Designing a minibinder against a DUF306 domain-containing protein

The target was a DUF306 domain-containing protein from Cohaesibacter celericrescens, possibly just one domain of it: MKLTFAACLLASNFVSGTSQAQSLPPEQIKSILKLTKANWVAYRNYNGQQLVYFTHLESWKCGLTTVQYGLNDQPLNNNWPLAKCDEKQPNQVTKERPYLAFPLGHVKSIKLKLTFIDQTDSEIVEFKAP

The starting design was a minibinder of 63 residues: NMTKEEMKKELIELIGKFDEAIEEAMEAEEEAEDPADEKRIREIKEELWEAQNKVAVLLLKLQ

Predicted starting complex, target first:
């Protein structure tokens, strides 16, 4: 489906036409995050390390207040320090290293819980390492 | 010729591929020795974020 008939999106076309970053409404970001649960975490072995990426969450940080996680069936006692939302570039991943790094094979699984700007929580989602 | 549900699945997968491309670009930016190359890669990352955003908006409209 092409956006050429997005007449109901006249306001968004206005905003898109300015070429500046704009944050989507928080409820839309929440919907995007719920639709893309599979992307919240990515595992990658790189340079002899196991990396656990939070790139997707950093892209959508303007809709989040917290990211809690627990490794290997540990409690959700850890907090991923989200970069601050920048309304001028809301989707830009500004962290140089949007990942946790471990020895190969260290993380067997990670459980996450997101808190959205509206102060509601996601369900707990588990991501098993490949 | 795709159904609506097939299109949603493809867009979710495409968003994930943008995440991967951004991650690889960050690694390339870190390894760049020439500041001009570093700047060029940074500009590419910005375009990847913008494209990913447009895909996400389309995904919402298919809800």
């Amino acid at each position: 489906m092409k956006l050429t008939f997005a007449a109901c999106l006249l306001a968004s076309n206005f905003v898109s036409g300015t070429s500046q970053a704009q944050s989507l409404p928080p409820e839309q970001i929440k919907s995007i995050l719920k639709l893309t649960k599979a992307n919240w975490v990515a595992y990658r072995n790189y340079n002899g390390q196991q990396l656990v990426y939070f790139t997707h969450l950093e892209s959508w940080k303007c809709g989040l207040t917290t990211v809690q996680y627990g490794l290997n069936d540990q409690p959700l006692n850890n907090n991923w320090p989200l970069a601050k939302c920048d309304e001028k570039q809301p989707n830009q991943v500004t962290k140089e290293r949007p990942y946790l790094a471990f020895p190969l094979g260290h993380v067997k699984s990670i459980k996450l819980k997101l808190t959205f700007i509206d102060q509601t929580d996601s369900e707990i989602v588990e991501f098993k390492a490949p | 010729n795709m159904t609506k549900e097939e299109m949603k699945k493809e867009l979710i997968e495409l968003i994930g591929k943008f995440d991967e491309a951004i991650e690889e670009a960050m690694e390339a930016e870190e390894e760049a020795e020439d500041p001009a190359d570093e700047k060029r890669i940074r500009e590419i990352k910005e375009e990847l974020w913008e494209a990913q955003n447009k895909v996400a908006v389309l995904l919402l409209k298919l809800q």

The site combined target helices, strands and loops. The binder's first helix faced a largely polar surface that included target Arg44, Tyr46, Tyr53, Thr55 and His56. Its second helix ran from a target loop bearing Asn91, Gln92 and Val93 to a hydrophobic patch of target Leu24, Ile32, Leu35 and Trp60. All structures and binding effects here were computed rather than measured. Each candidate was built on the current lead, initially the starting design, and compared with it.

The first candidate was Leu59Phe, which was predicted to hurt binding severely. On the binder's second helix, both leucine and phenylalanine rested against target Leu35, so the contacts did not explain the loss. The rigid ring may simply have fitted the space poorly. Leucine was kept.

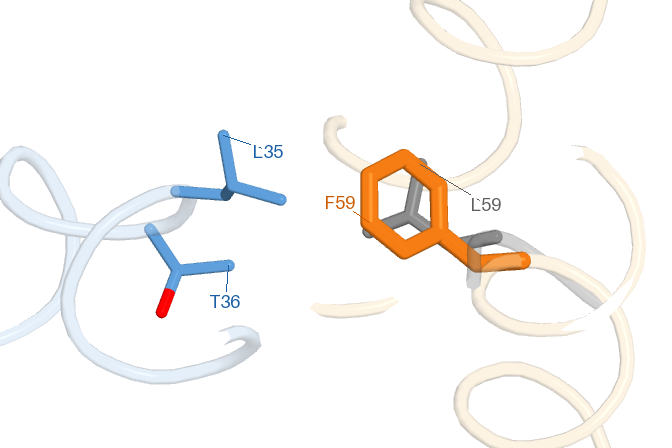
Leu59Phe is shown with the old side chain in gray, the new one in orange, and target Leu35 and Thr36 in blue. The close-ups each come from a single predicted structure, whose polar contacts are dashed; a bond that most other predictions lack is treated as absent in the text.

Ile22Phe, on the first helix, was predicted to be affinity-neutral. Isoleucine had only grazed target Thr55, whereas phenylalanine lay against both Thr55 and Val93. Elsewhere, binder Val57 lost its contact with target Leu24. The extra local packing brought no evident net benefit, and the replacement was dropped.

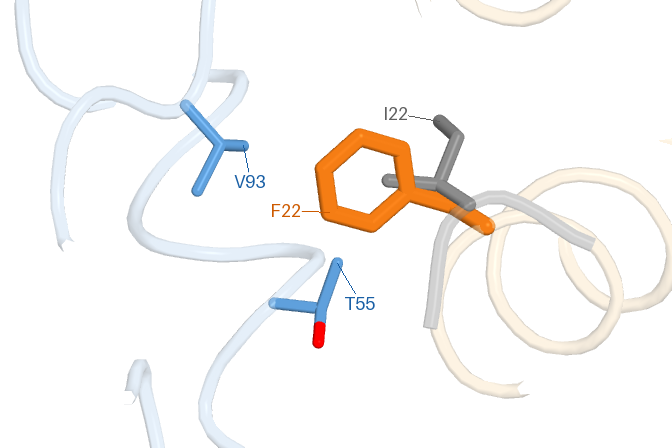
Ile22Phe is shown beside target Thr55 and Val93.

Predicted affinity after Trp49Asn turned out higher, and this candidate became the current lead. The second-helix tryptophan had leaned on target Asn91, Gln92 and Val93. Asparagine still touched Gln92 but added hydrogen bonds to target Ser59 and the Val93 backbone, while binder Glu46 gained a backbone hydrogen bond with Gln92. Loops often leave backbone groups exposed, and a small amide probably satisfied them better than a bulky ring.

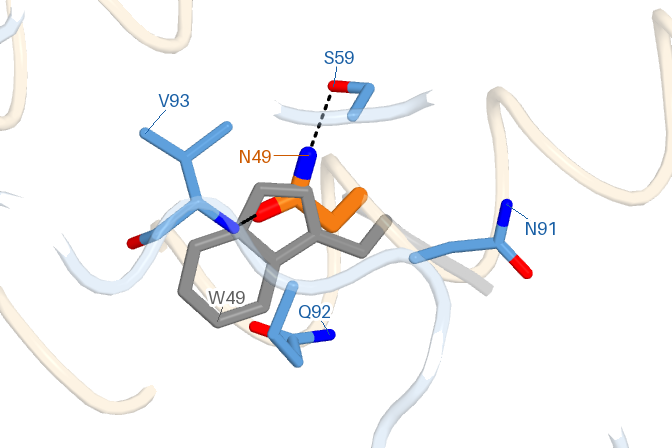
Trp49Asn is shown with target Ser59, Asn91, Gln92 and Val93.

Met26Thr also sent computed affinity up and was carried forward. On the first helix, methionine had packed against target Val93 and Pro98, while threonine only brushed Tyr53, Glu96, Pro98 and Tyr99. Binder Glu23 gained a backbone hydrogen bond with target Tyr53, and binder Glu30 traded a salt bridge with target Arg97 for packing against Tyr99. The shorter side chain may have let the helix settle more comfortably against the target's strands.

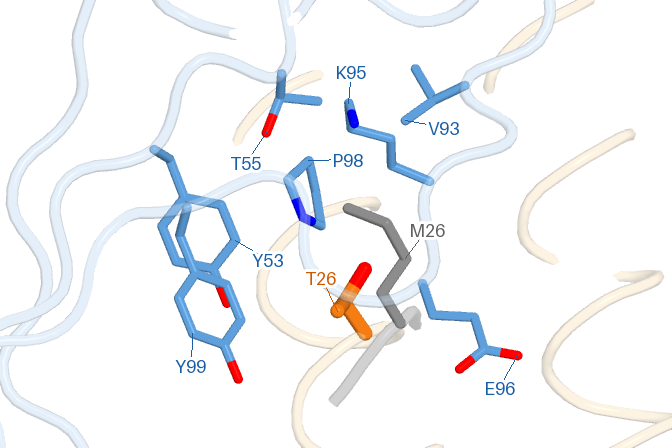
Met26Thr is shown among target residues including Tyr53, Val93, Glu96, Pro98 and Tyr99.

With Glu23Lys, Glu27Arg and Asn53Asp together, modelled affinity decreased sharply relative to the current lead, which stood. Binder Lys23 put a positive charge near target Arg44 and lacked the hydrogen bond to Thr55. Binder Arg27 still touched target Tyr46 but lost the Arg44 salt bridge and the Tyr53 hydrogen bond. Binder Asp53 met target Asn91 as asparagine had. Charge repulsion was a plausible cause, despite a new salt bridge from binder Glu20 to Arg44, but no single replacement could be blamed.

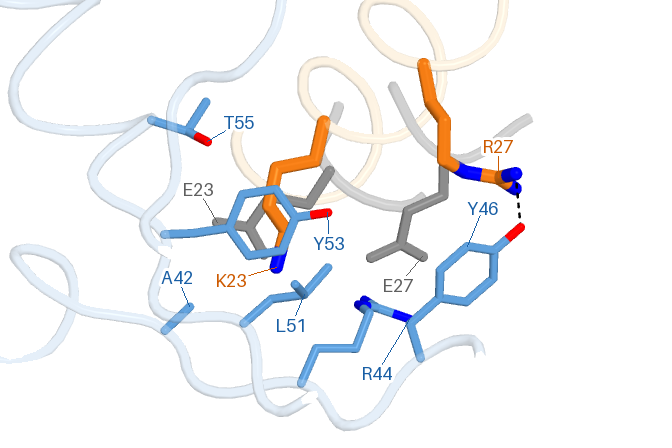
Glu23Lys and Glu27Arg are shown near target Arg44, Tyr46, Tyr53 and Thr55.

Binding was next modelled for Ile15Ser, which neither helped nor hurt and was not kept. Both side chains sat on the first helix at the fringe of the interface, scarcely reaching target Asn39 and His56. That marginal role probably explained why hydrophobic and polar residues served about equally.

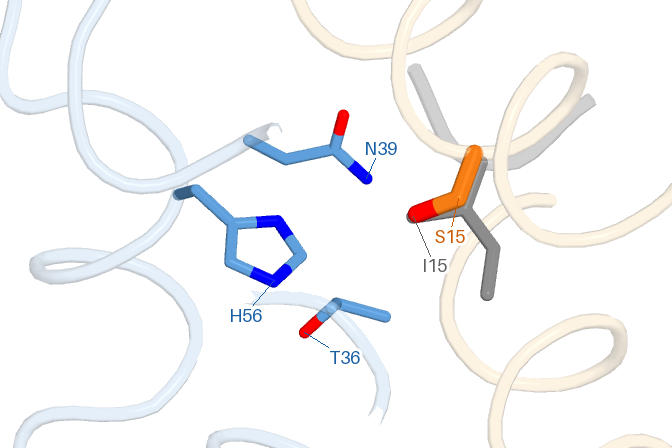
Ile15Ser is shown with target Thr36, Asn39 and His56.

The prediction for Glu30Gln was likewise neutral. Late in the first helix, glutamine preserved the hydrogen bond to target Tyr99, though not the packing against it. The negative charge therefore seemed dispensable, but glutamate stayed.

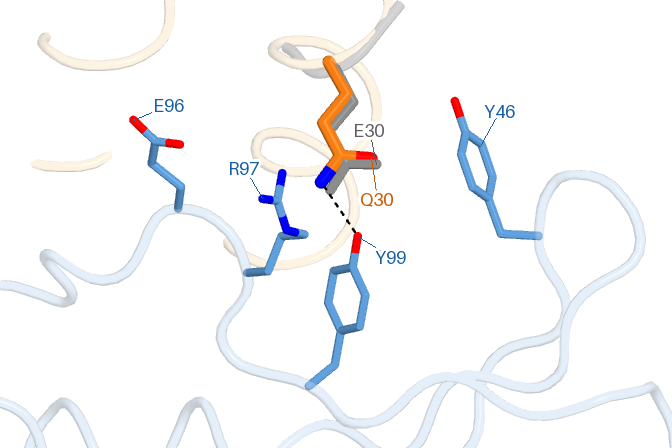
Glu30Gln is shown with target Tyr46, Glu96, Arg97 and Tyr99.

Computed affinity following Asn49Glu came out lower, so asparagine remained. In the current lead, it had formed hydrogen bonds with target Ser59 and Gln92 and with the backbone from Asn91 to Val93. Glutamate kept only the Val93 bond and the packing against Gln92, and binder Glu46 also lost contacts with Gln92. An amide both donates and accepts hydrogen bonds, whereas a carboxylate only accepts, which likely made it a poorer partner for this loop.

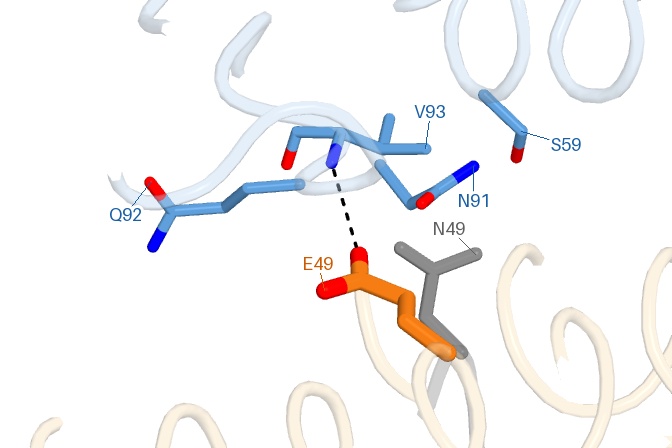
Asn49Glu is shown beside target Ser59, Asn91, Gln92 and Val93.

Asp19Asn, Glu23Asn and Asn53Val together moved predicted affinity up, and all three entered the current lead. Binder Asn19 kept the hydrogen bond to target His56. Binder Asn23 kept those with target Tyr53 and Thr55 but no longer lay against Arg44. On the second helix, Val53 added packing against target Trp60 to the existing Asn91 contact, and binder Gln52 gained a hydrogen bond to Trp60. Better coverage of that ring or less crowding of negative charges could have helped, but the contributions were not separated.

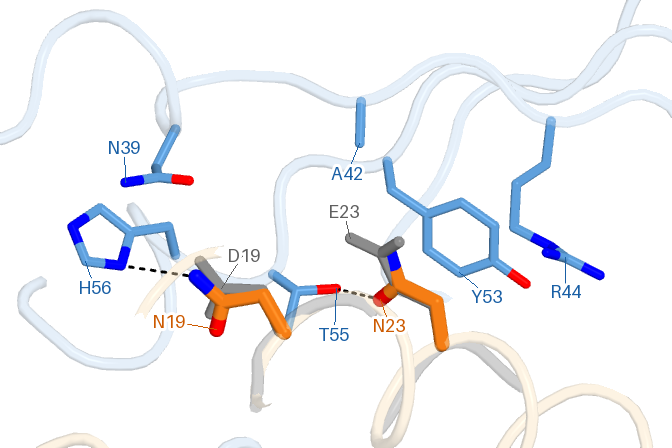
Glu23Asn and Asp19Asn are shown near target Arg44, Tyr53, Thr55 and His56.

The Ile12Val candidate matched the current lead in expected affinity and was set aside. Early in the first helix, isoleucine by then only skimmed target Leu35 and Asn39. With valine, a backbone hydrogen bond formed with Asn39, and binder Glu30 regained its salt bridge to target Arg97, without evident benefit.

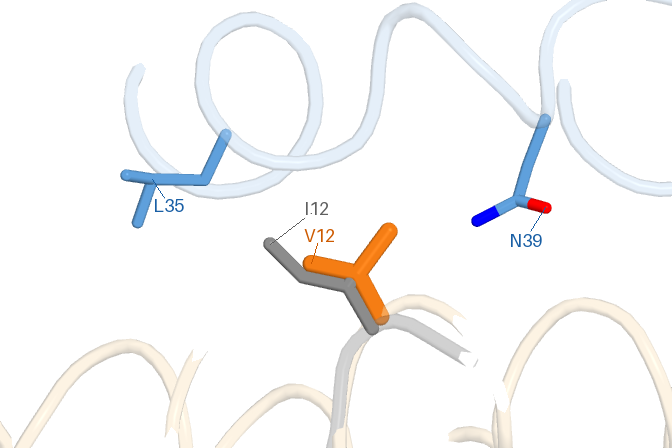
Ile12Val is shown with target Leu35 and Asn39.

Binding was then computed for Glu30Leu, which made little difference and was not adopted. Leucine gave up the hydrogen bond to target Tyr99 and rested against Glu96 and Arg97. Binder Glu27 picked up a bond to Tyr99, while binder Glu24 lost its salt bridge with target Arg44. These gains and losses may have cancelled out.

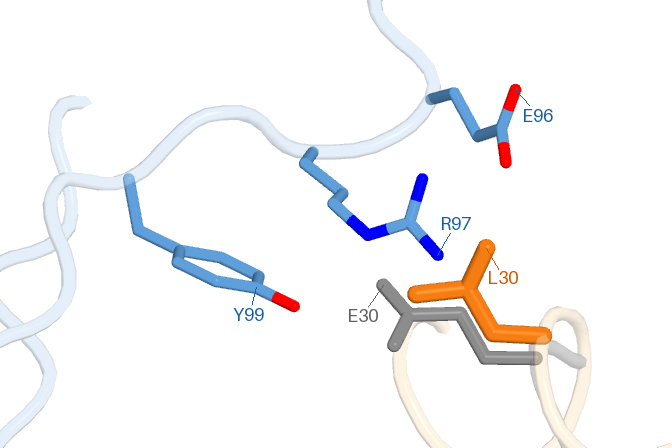
Glu30Leu is shown with target Glu96, Arg97 and Tyr99, with the old binder overlaid on the new pose.

The combination of Asn19Gln, Glu27Trp and Glu31Leu was predicted to reduce affinity and was discarded. Binder Gln19 exchanged the hydrogen bond to target His56 for one to Ser59. Binder Trp27 lay against target Tyr46 and Tyr99 and still bonded to Tyr53, but could form no salt bridge with Arg44. Binder Leu31 lost the hydrogen bond to target Tyr46 and found no lasting partner. The lost polar pairings probably outweighed the added packing, though each replacement's share was unknown.

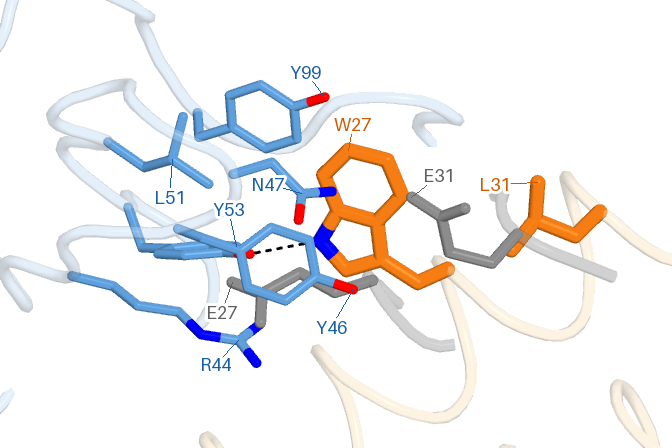
Glu27Trp and Glu31Leu are shown near target Arg44, Tyr46, Tyr53 and Tyr99.

After Asn23Trp, Glu31Thr and Val53Gln, modelled affinity turned out lower, and none was retained. Binder Trp23 spread over target Ala42, Arg44 and Tyr53 without asparagine's hydrogen bonds, and binder Glu27 lost its bond to Tyr53. Binder Thr31 failed to hold target Tyr46, while binder Gln53 placed a polar group against target Trp60 and Asn91. Any of these changes could have contributed.

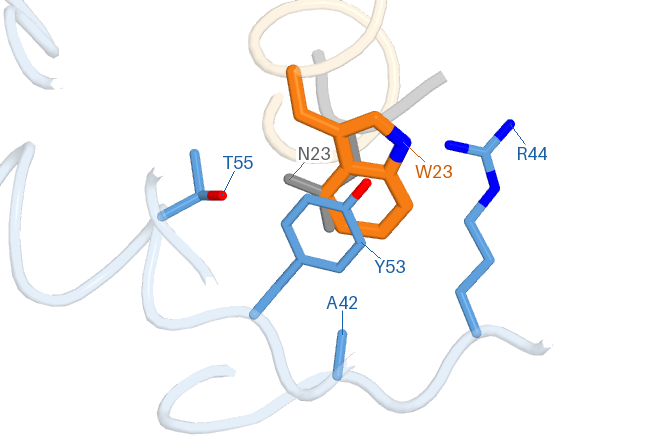
Asn23Trp is shown with target Ala42, Arg44, Tyr53 and Thr55.

Gln63Ser left predicted affinity flat, and glutamine stayed. This residue ended the binder chain, just beyond the second helix, and touched target Leu35 in either form. Side-chain length seemed to matter little there.

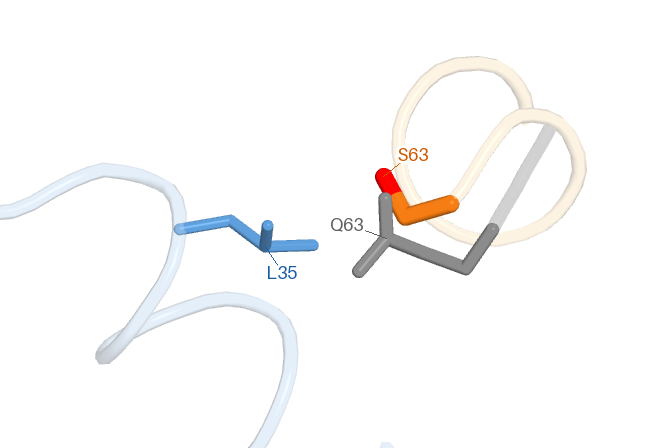
Gln63Ser is shown beside target Leu35.

With Glu24Leu, computed affinity was level with the current lead, which was retained. Leucine on the first helix still lay against target Arg44 but gave up the salt bridge. That pairing appeared expendable, perhaps because binder Glu27 already offered Arg44 a negative partner.

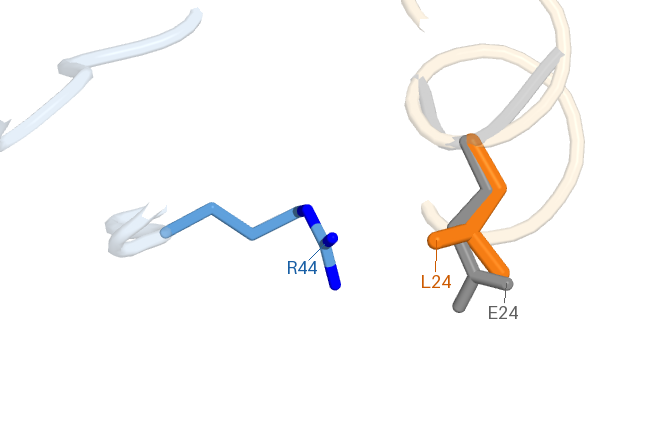
Glu24Leu is shown beside target Arg44.

Arg40Glu was evaluated next and neither helped nor hurt predicted binding. Neither side chain at this second-helix position made lasting contact with the target, which probably explained why even a charge reversal was tolerated. Arginine was kept.

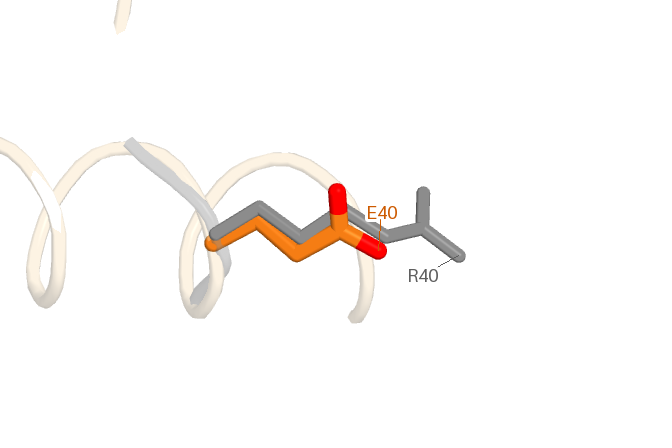
Arg40Glu is shown with no target residue close enough to be drawn.

Val53Ala was modelled as affinity-neutral and was not carried forward. Alanine still reached target Trp60 and Asn91. Binder Glu46 and Asn49 gained contacts with target Gln92, while Asn49 lost its bond to the target's Asn91 backbone. A small nonpolar side chain appeared sufficient here.

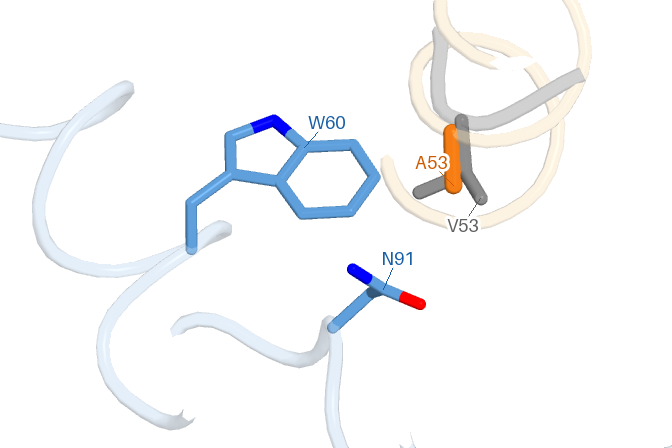
Val53Ala is shown with target Trp60 and Asn91.

Expected affinity after Gln63His came out essentially unchanged, so the current lead stood. Histidine rested against target Leu35 as glutamine and serine had, again suggesting an undemanding chain end.

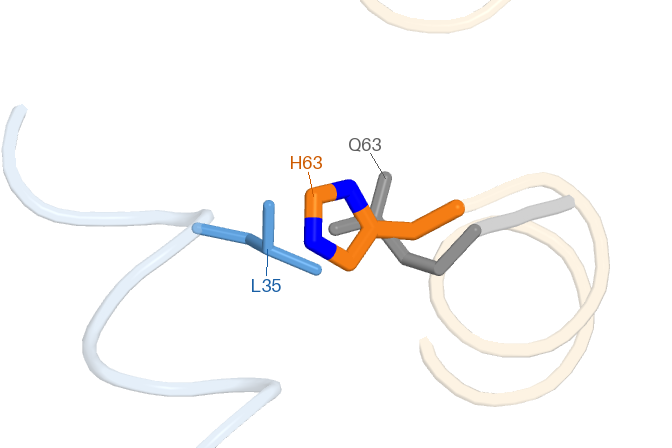
Gln63His is shown next to target Leu35.

For Glu30Asn, computed affinity stayed flat, and glutamate was kept. The shorter asparagine left target Tyr99 to touch Glu96 and bond to its backbone. Binder Ile22 and Lys45 gained contacts with target Val93, while binder Glu24 and Glu27 lost packing against target Arg44. As with leucine, the interface seemed able to rearrange at little cost.

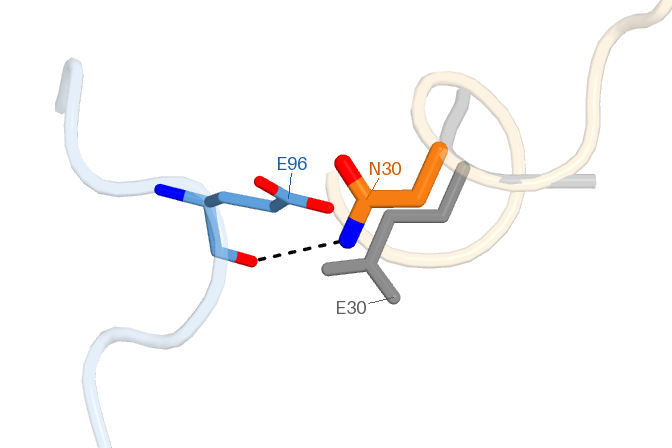
Glu30Asn is shown with target Glu96, with the old binder overlaid on the new pose.

The best design overall carried Trp49Asn, Met26Thr, Asp19Asn, Glu23Asn and Asn53Val. It was predicted to bind far better than the start, and its interface was modelled with confidence. Its sequence was: NMTKEEMKKELIELIGKFNEAINEATEAEEEAEDPADEKRIREIKEELNEAQVKVAVLLLKLQ

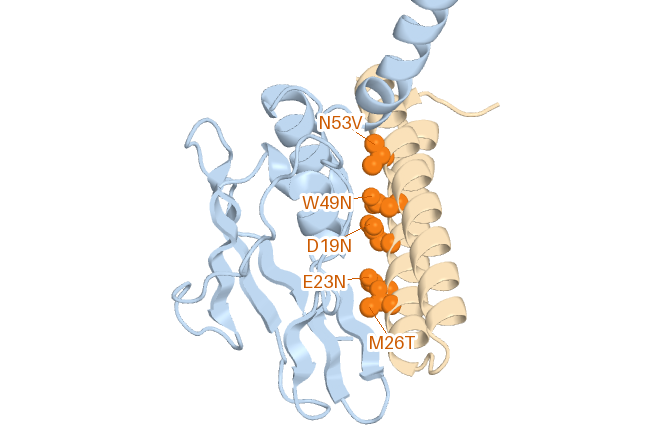
The final complex is shown with the target in pale blue, the binder in pale orange, and side chains that differ from the start as orange spheres.

On the binder's first helix, the predictions favored compact polar side chains and matched charges. Threonine was preferred to methionine at position 26. Binder Asn19 bonded to target His56, Asn23 to target Tyr53 and Thr55, Glu27 to target Arg44 and Tyr53, and Glu31 to target Tyr46. Those four positions were changed only in combinations, but the results argued against positive charges or tryptophan at 23 and 27, and against giving up the bond from 31.

On the second helix, the predictions favored asparagine over tryptophan or glutamate at position 49, where it bonded to target Ser59 and the nearby loop backbone. Valine or alanine suited position 53 beside target Trp60. Binder Ala56, Val57 and Leu60, never varied, covered the hydrophobic patch along with Leu59, where phenylalanine was strongly disfavored. Binder positions 12, 15, 22, 24, 30, 40 and 63 tolerated the replacements tried. Overall, the predictions favored well-placed hydrogen bonds, an acidic partner for target Arg44 and modest aliphatic packing over added aromatic bulk.